User: The target is the RNA polymerase sigma-70 region 2 domain-containing protein from Niastella vici: MDLTDEIYMKEVQNGRLEAMAVLFDRYQVRMYNYFFKLSFDASQSEDLTQQLFIRALHYRNSFRPEQGHVKTWLYRMAVNLHIDHMKRQAKYRMTVMPLDDVHGEVVEMTTSNFTEAVGFVTHHFGNNLD

The starting design is an 84-residue minibinder: MLDFRDFRFEGLSPEMREALGDDLEEVVRRAEAFPGVDREEIVEVLLRFLERIKNAEDPEKRAIYLLKLKIFLWRLKRLFRRAA

The two are predicted to dock like this:
């Protein structure tokens, strides 16, 4: 039986933190697509999706059911995460004025890059479990 | 070589087994389909996550490890989908 998002979020707030995994399964594609439409960068969009759900777990007690649905709360958090990311990039640019930003490298997934991408992701998570 | 066909998620709660579902087996199977992919390294990282989840000091750390594991599996599944 599929319970509502609000029931799972209430479980998270009550200490059943594993229930956030259900919300991740329900929203991961939608959140990825949201971030991808803003940047057109697959790797960044995957990273922001990860940050979103870690942040949602951390700030779980900020959800108020009288203020709306879990979906709305997650999208609001995604908007704020995107804004924070843009502020970090703007702050970095003000500190450093590199011409390389206009020639920034775009990494697209190709057949020859596939095994490298899998290896990079695997090494990243293996080296950053904590 | 580790064989995930015999892996039974020992030491995981039923809630954790439900959260992980078939994703562990799916990722391992797909890694076998791609000879350039280091399947053994993937399995080792999966087992290290599972050990961290089993031995987590507090519920928040356990949930963070679970989410990171799910995200790792999700990123691999996306890469495998693009290659297919």
């Amino acid at each position: 039986m599929d319970l509502t998002d609000e029931i799972y979020m209430k479980e998270v707030q009550n200490g059943r933190l594993e229930a956030m995994a259900v919300l991740f399964d329900r929203y991961q594609v939608r959140m990825y697509n949201y971030f991808f439409k803003l940047s057109f960068d697959a790797s960044q969009s995957e990273d922001l999706t990860q940050q979103l759900f870690i942040r949602a777990l951390h700030y779980r007690n900020s959800f108020r059911p009288e203020q709306g649905h879990v979906k709305t709360w997650l999208y609001r958090m995604a908007v704020n995460l995107h804004i924070d990311h843009m502020k970090r990039q703007a702050k970095y640019r003000m500190t450093v004025m590199p011409l390389d930003d206009v020639h920034g490298e775009v990494v697209e997934m190709t057949t020859s890059n596939f095994t490298e991408a899998v290896g990079f992701v695997t090494h990243h998570f293996g080296n950053n479990l904590d | 070589m580790l064989d995930f066909r015999d892996f039974r998620f020992e030491g995981l709660s039923p809630e954790m087994r439900e959260a992980l579902g078939d994703d562990l087996e799916e990722v391992v199977r797909r890694a076998e389909a791609f000879p350039g992919v280091d399947r053994e390294e993937i399995v080792e990282v999966l087992l290290r996550f599972l050990e961290r989840i089993k031995n987590a000091e507090d519920p928040e750390k356990r949930a963070i490890y679970l989410l990171k594991l799910k995200i790792f599996l999700w990123r691999l599944k996306r890469l495998f989908r693009r290659a297919a």

Where do they meet?

Expert: Mainly along the binder's third helix, which lies against target helices carrying hydrophobic L17, F24, I54, L57, V121 and F125, with acidic E18, D25 and E46 nearby. The structures and outcomes here are all predictions, with no measured affinities behind them.

User: What does I42V+W74F do to the binder?

Expert: It scores below the starting design. V42 loses I42's contact with target T122. W74 packs against target F24, Q28, Y32, E46 and T49 and hydrogen-bonds to Q28, whereas F74 keeps only the Q28 packing. Either replacement could be responsible.

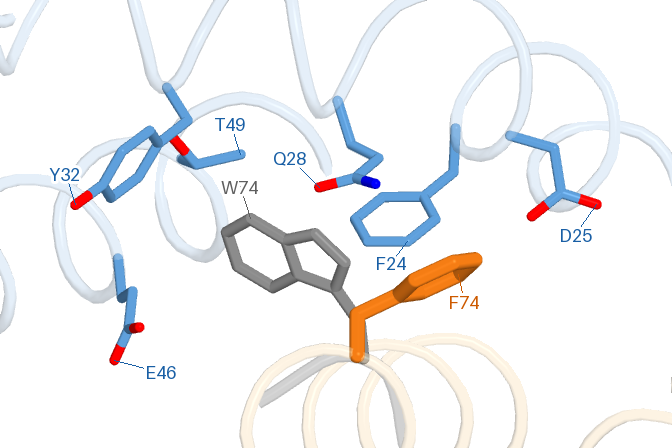
W74F near target F24, Q28 and Y32, with the old side chain gray, the new one orange and target residues blue. In every panel, a dashed line is a polar contact in that particular model; a bond that most other predictions lack is treated as absent in the text.

User: And F72R+W74F?

Expert: It scores about level with the start, which stays. The binder shifts, R72 gives up F72's packing on target V121, T122 and F125, and F74 touches Q28 and V29. The contacts don't explain why these losses cost so little.

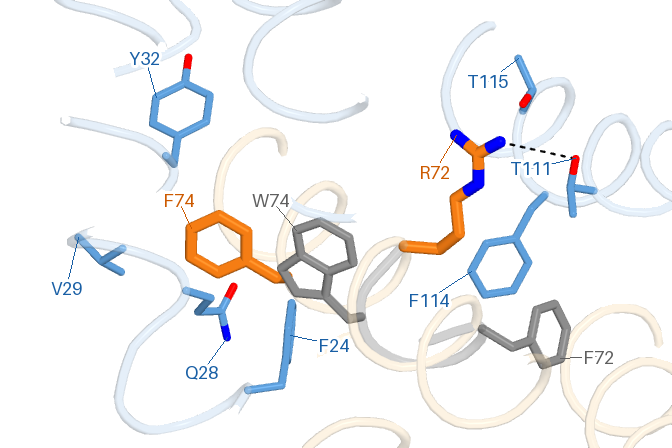
F72R+W74F with target Q28, V29, Y32 and F114.

User: What about A63F+K68V?

Expert: This is computed to be strongly unfavorable, and the model cannot place the binder reliably. Phenylalanine may crowd A63's spot against target L17 and L57, while valine cannot make K68's hydrogen bond to the L129 backbone.

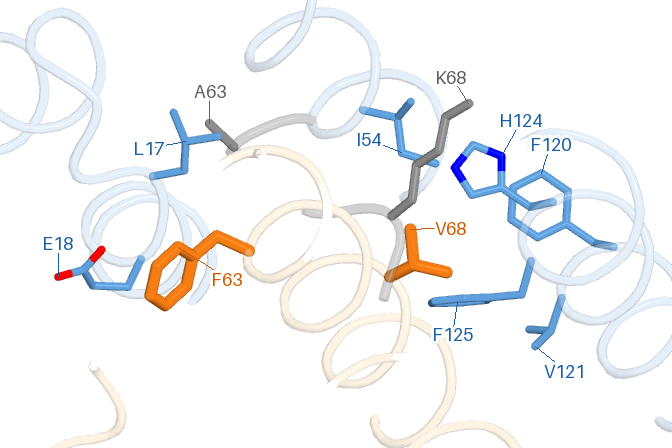
A63F+K68V with target L17, I54 and F125.

User: How does Y65Q+F80M fare?

Expert: It is predicted to be harmless but no gain. Q65 trades Y65's hydrogen bond to target D130 for one to the L129 backbone, which binder K68 loses. M80 covers target F114 as F80 does.

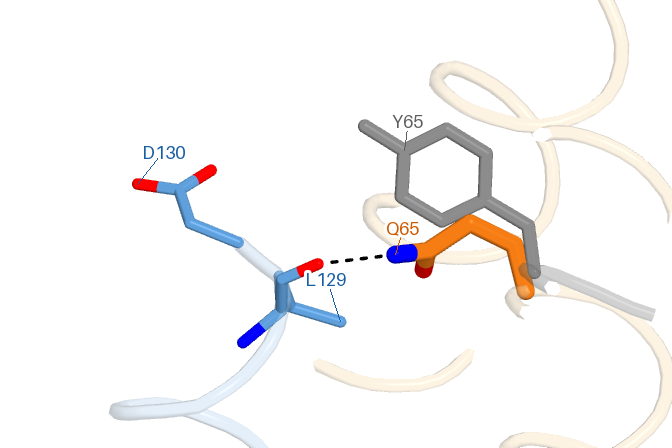
Y65Q beside target L129 and D130.

User: And R48I+W74L?

Expert: The variant is far less likely to bind, by the model, and its placement is uncertain. Isoleucine cannot make R48's hydrogen bond to the target G126 backbone, and leucine offers less surface than W74. Either might matter.

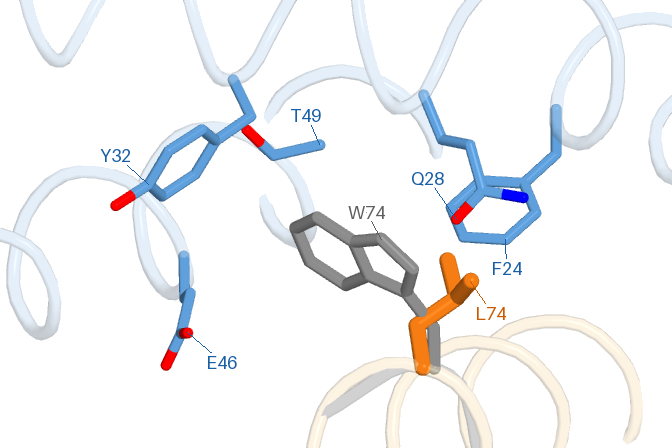
W74L, laid onto the earlier design's pose, among target F24, Q28 and Y32.

User: What comes of F4Y+I64E?

Expert: The prediction hardly changes. Binder position 4 makes no lasting target contact either way. I64 packs against target I54, while E64 only grazes I54 and L57, suggesting that this packing is dispensable.

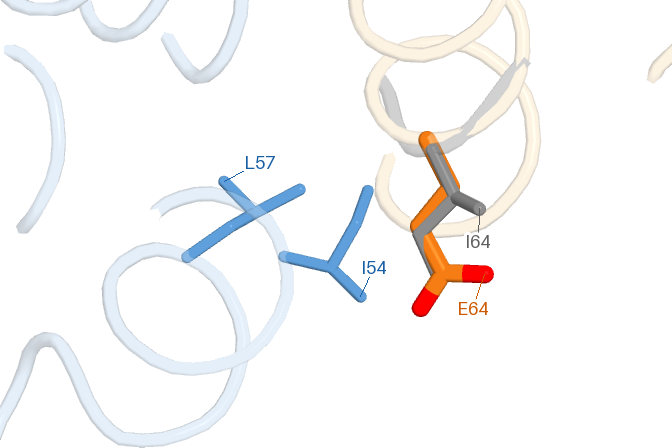
I64E near target I54 and L57.

User: And E41Y+A63Y?

Expert: It is computed to be neutral. Y41 keeps E41's packing on target T122 and hydrogen bond to H123. Y63 rests on target L17 and L57 like alanine, so a ring can fit here, and bulk alone is a doubtful explanation for A63F+K68V.

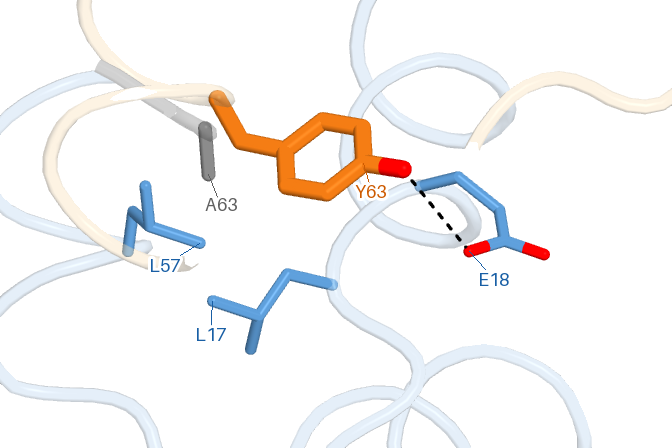
A63Y against target L17 and L57.

User: What does L67Y+L79Q do?

Expert: It is predicted to be harmful, with no dependable binding pose. L67 nestles among target M20, F24, F53, I54 and L57, and L79 against M109, F114, A117 and V118. More polar side chains may suit one or both surfaces poorly.

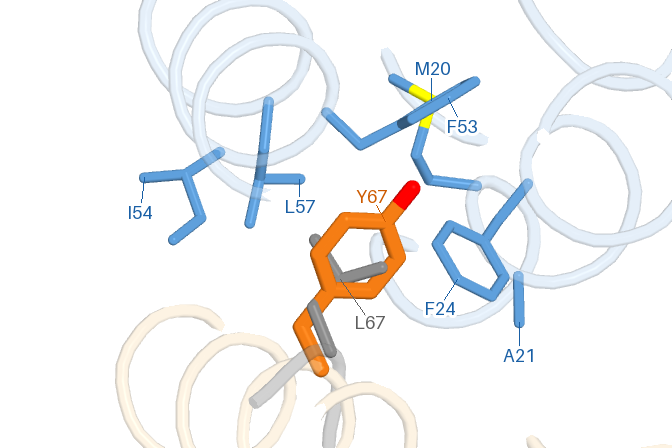
L67Y among target M20, F24, F53, I54 and L57.

User: What about L66Y+W74R?

Expert: This scores below the start. Y66 adds target A21 to L66's contact with E18. R74 keeps the hydrogen bond and packing with target Q28 but loses tryptophan's other partners, so that bond appears insufficient by itself.

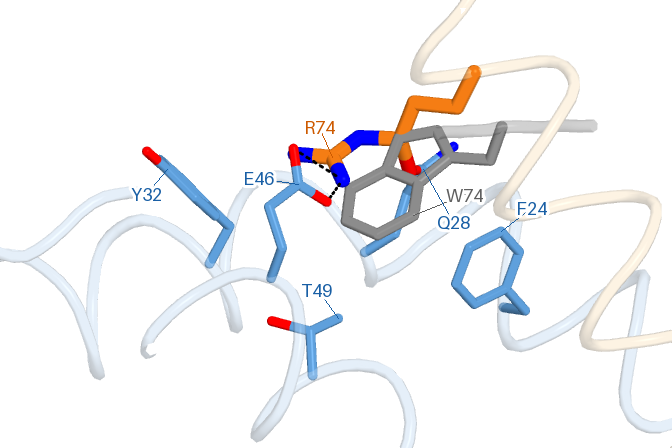
W74R near target F24, Q28 and Y32.

User: And I71L+F80N?

Expert: Predicted binding is about the same, so the start remains the best design so far. L71 retains target F24 and Q50 but not F125, and N80 drops F80's contact with F114. Both losses seem tolerable.

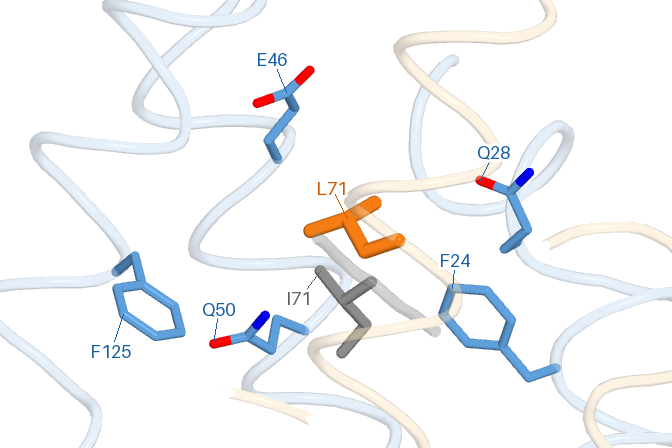
I71L with target F24, Q50 and F125.

User: How does D23Q+W74F fare?

Expert: It scores far above the start and becomes the best design so far. D23 has no steady target partner, whereas Q23 hydrogen-bonds to target D25 and removes a negative charge near that acid. F74 packs on target Q28, Y32 and E46, without tryptophan's hydrogen bond. Since the other W74F variants bring no gain, D23Q is the likelier cause, though it isn't isolated.

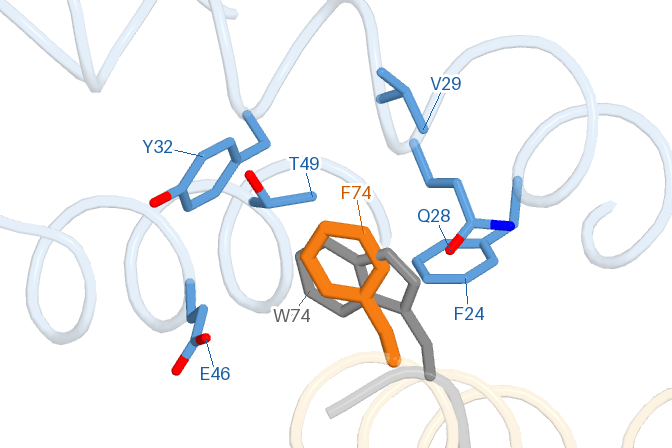
W74F with target Q28, Y32 and E46.

User: Building on that, what does Q23R+F72Y do?

Expert: It is computed to be very unfavorable. R23 only brushes target D25, losing glutamine's hydrogen bond despite the opposite charges. Y72 keeps F72's packing on target V121, T122 and F125 and adds a hydrogen bond to T122. The contacts only partly explain so large a drop.

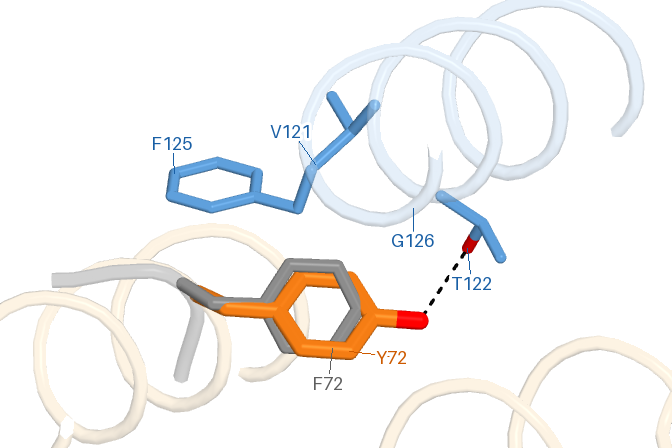
F72Y against target V121, T122 and F125.

User: And K68I+F72M?

Expert: That scores far below the best design so far, and the binder shifts. K68 by now just grazes target N128, and I68 has no stable contact. Of F72's three target partners, M72 keeps only V121. Because F72R+W74F loses all three at little cost, lost packing may not be the whole story.

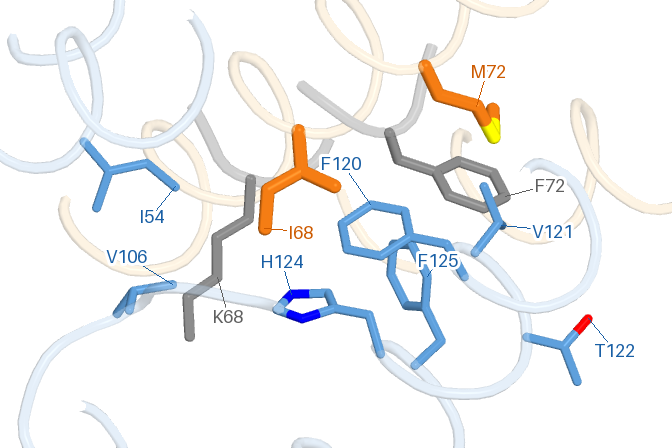
K68I+F72M with target V121, T122 and F125.

User: What about K68N+L79R?

Expert: It is predicted to be helpful, and both replacements carry forward. N68 hydrogen-bonds to target Q50 and packs on F125, where lysine does little. R79 keeps target A117 and exchanges leucine's packing on F114, V118 and V121 for a salt bridge with E46. Either new polar pairing could supply the gain.

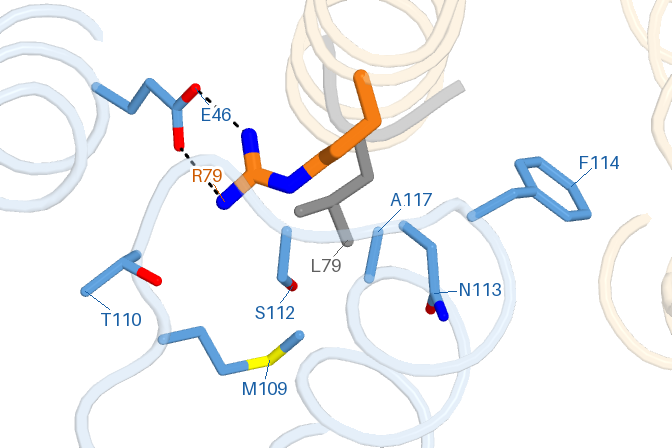
L79R near target E46, F114 and A117.

User: And L12F+N68R?

Expert: By the model, this is less likely to bind than the best design so far. F12 packs on target E18, whereas L12 only skims R16. R68 loses asparagine's Q50 hydrogen bond and F125 packing, and the binder shifts. Arginine may be too long for that pairing.

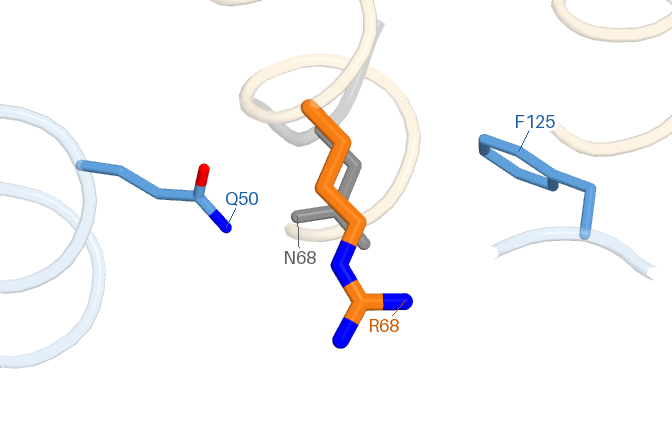
N68R near target Q50 and F125.

User: What comes of I71W+R75F?

Expert: It is computed to be unfavorable, again with a shifted pose. W71 keeps isoleucine's target F24 and Q50 contacts and adds packing and a hydrogen bond to E46's backbone. F75 still touches E46 but forfeits R75's salt bridges with target E46 and D47, plausibly the greater cost.

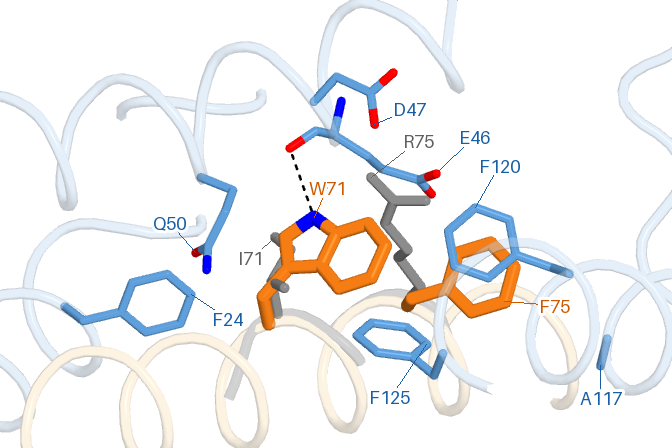
I71W+R75F with target F24, E46, D47 and Q50.

User: And L12F+M16V?

Expert: It scores above the best design so far and takes its place. F12 again reaches target E18, while V16 keeps E18 but gives up methionine's A19 and V22 contacts. Binder E15 gains packing and a hydrogen bond with target Y8. This points to N68R as the problem in L12F+N68R, without showing which replacement helps here.

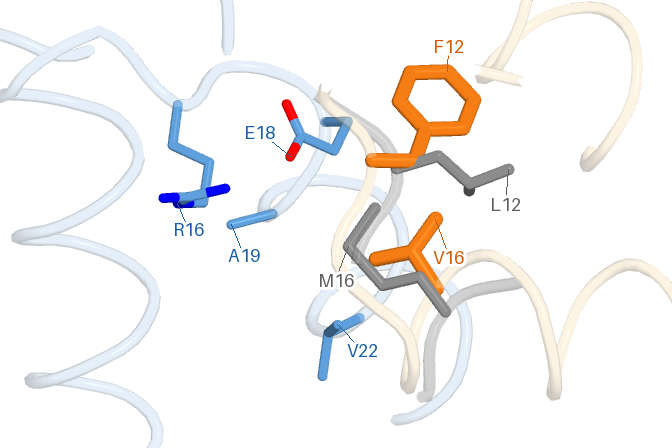
L12F+M16V near target R16, E18, A19 and V22.

User: What does N55D+P59D do?

Expert: It is predicted to be neutral and isn't kept. Binder position 55 has no lasting target contact, and D59 skims target L17 just as proline does.

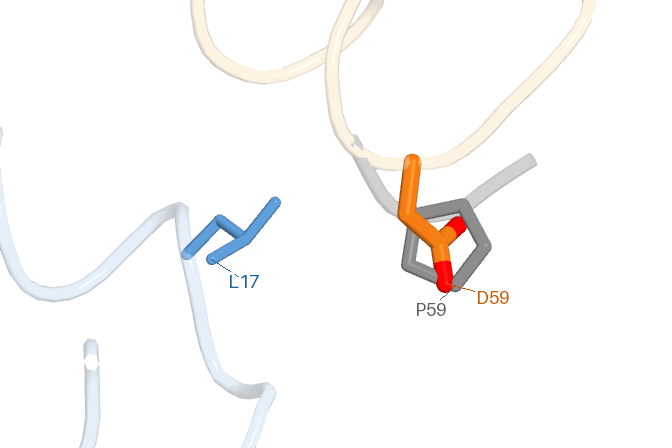
P59D beside target L17.

User: Which design is best overall?

Expert: The one carrying L12F+M16V+D23Q+K68N+W74F+L79R, which scores far above the start and has a confidently predicted interface: MLDFRDFRFEGFSPEVREALGDQLEEVVRRAEAFPGVDREEIVEVLLRFLERIKNAEDPEKRAIYLLNLKIFLFRLKRRFRRAA

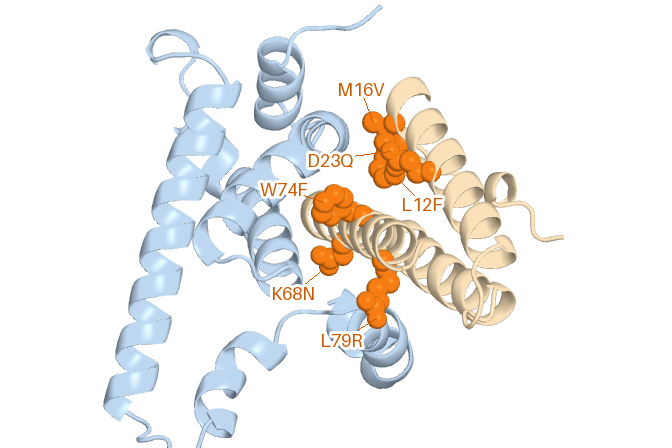
The final complex, with the target pale blue, the binder pale orange and side chains that differ from the start as orange spheres.

User: What does this target want from a binder?

Expert: The predictions favor a hydrophobic face on the third helix: L67 among target M20, F53, I54 and L57, an aliphatic residue at 71 against F24, F72 on V121, and an aromatic ring at 74 against Q28 and Y32. At the binder's edge, F12 and V16 pack on target E18.

Around that core, they favor polar partners: binder Q23 and K70 for target D25, N68 for Q50, and R75 and R78 for the acidic E46 and D47. R79 belongs to a favorable pair, though its salt bridge doesn't persist in the final model.

They argue against an acid at binder position 23, valine, isoleucine or arginine at 68, tyrosine at 67, leucine or arginine at 74, and losing the charge at 75. Every replacement comes paired with another, so these single-position preferences remain inferences.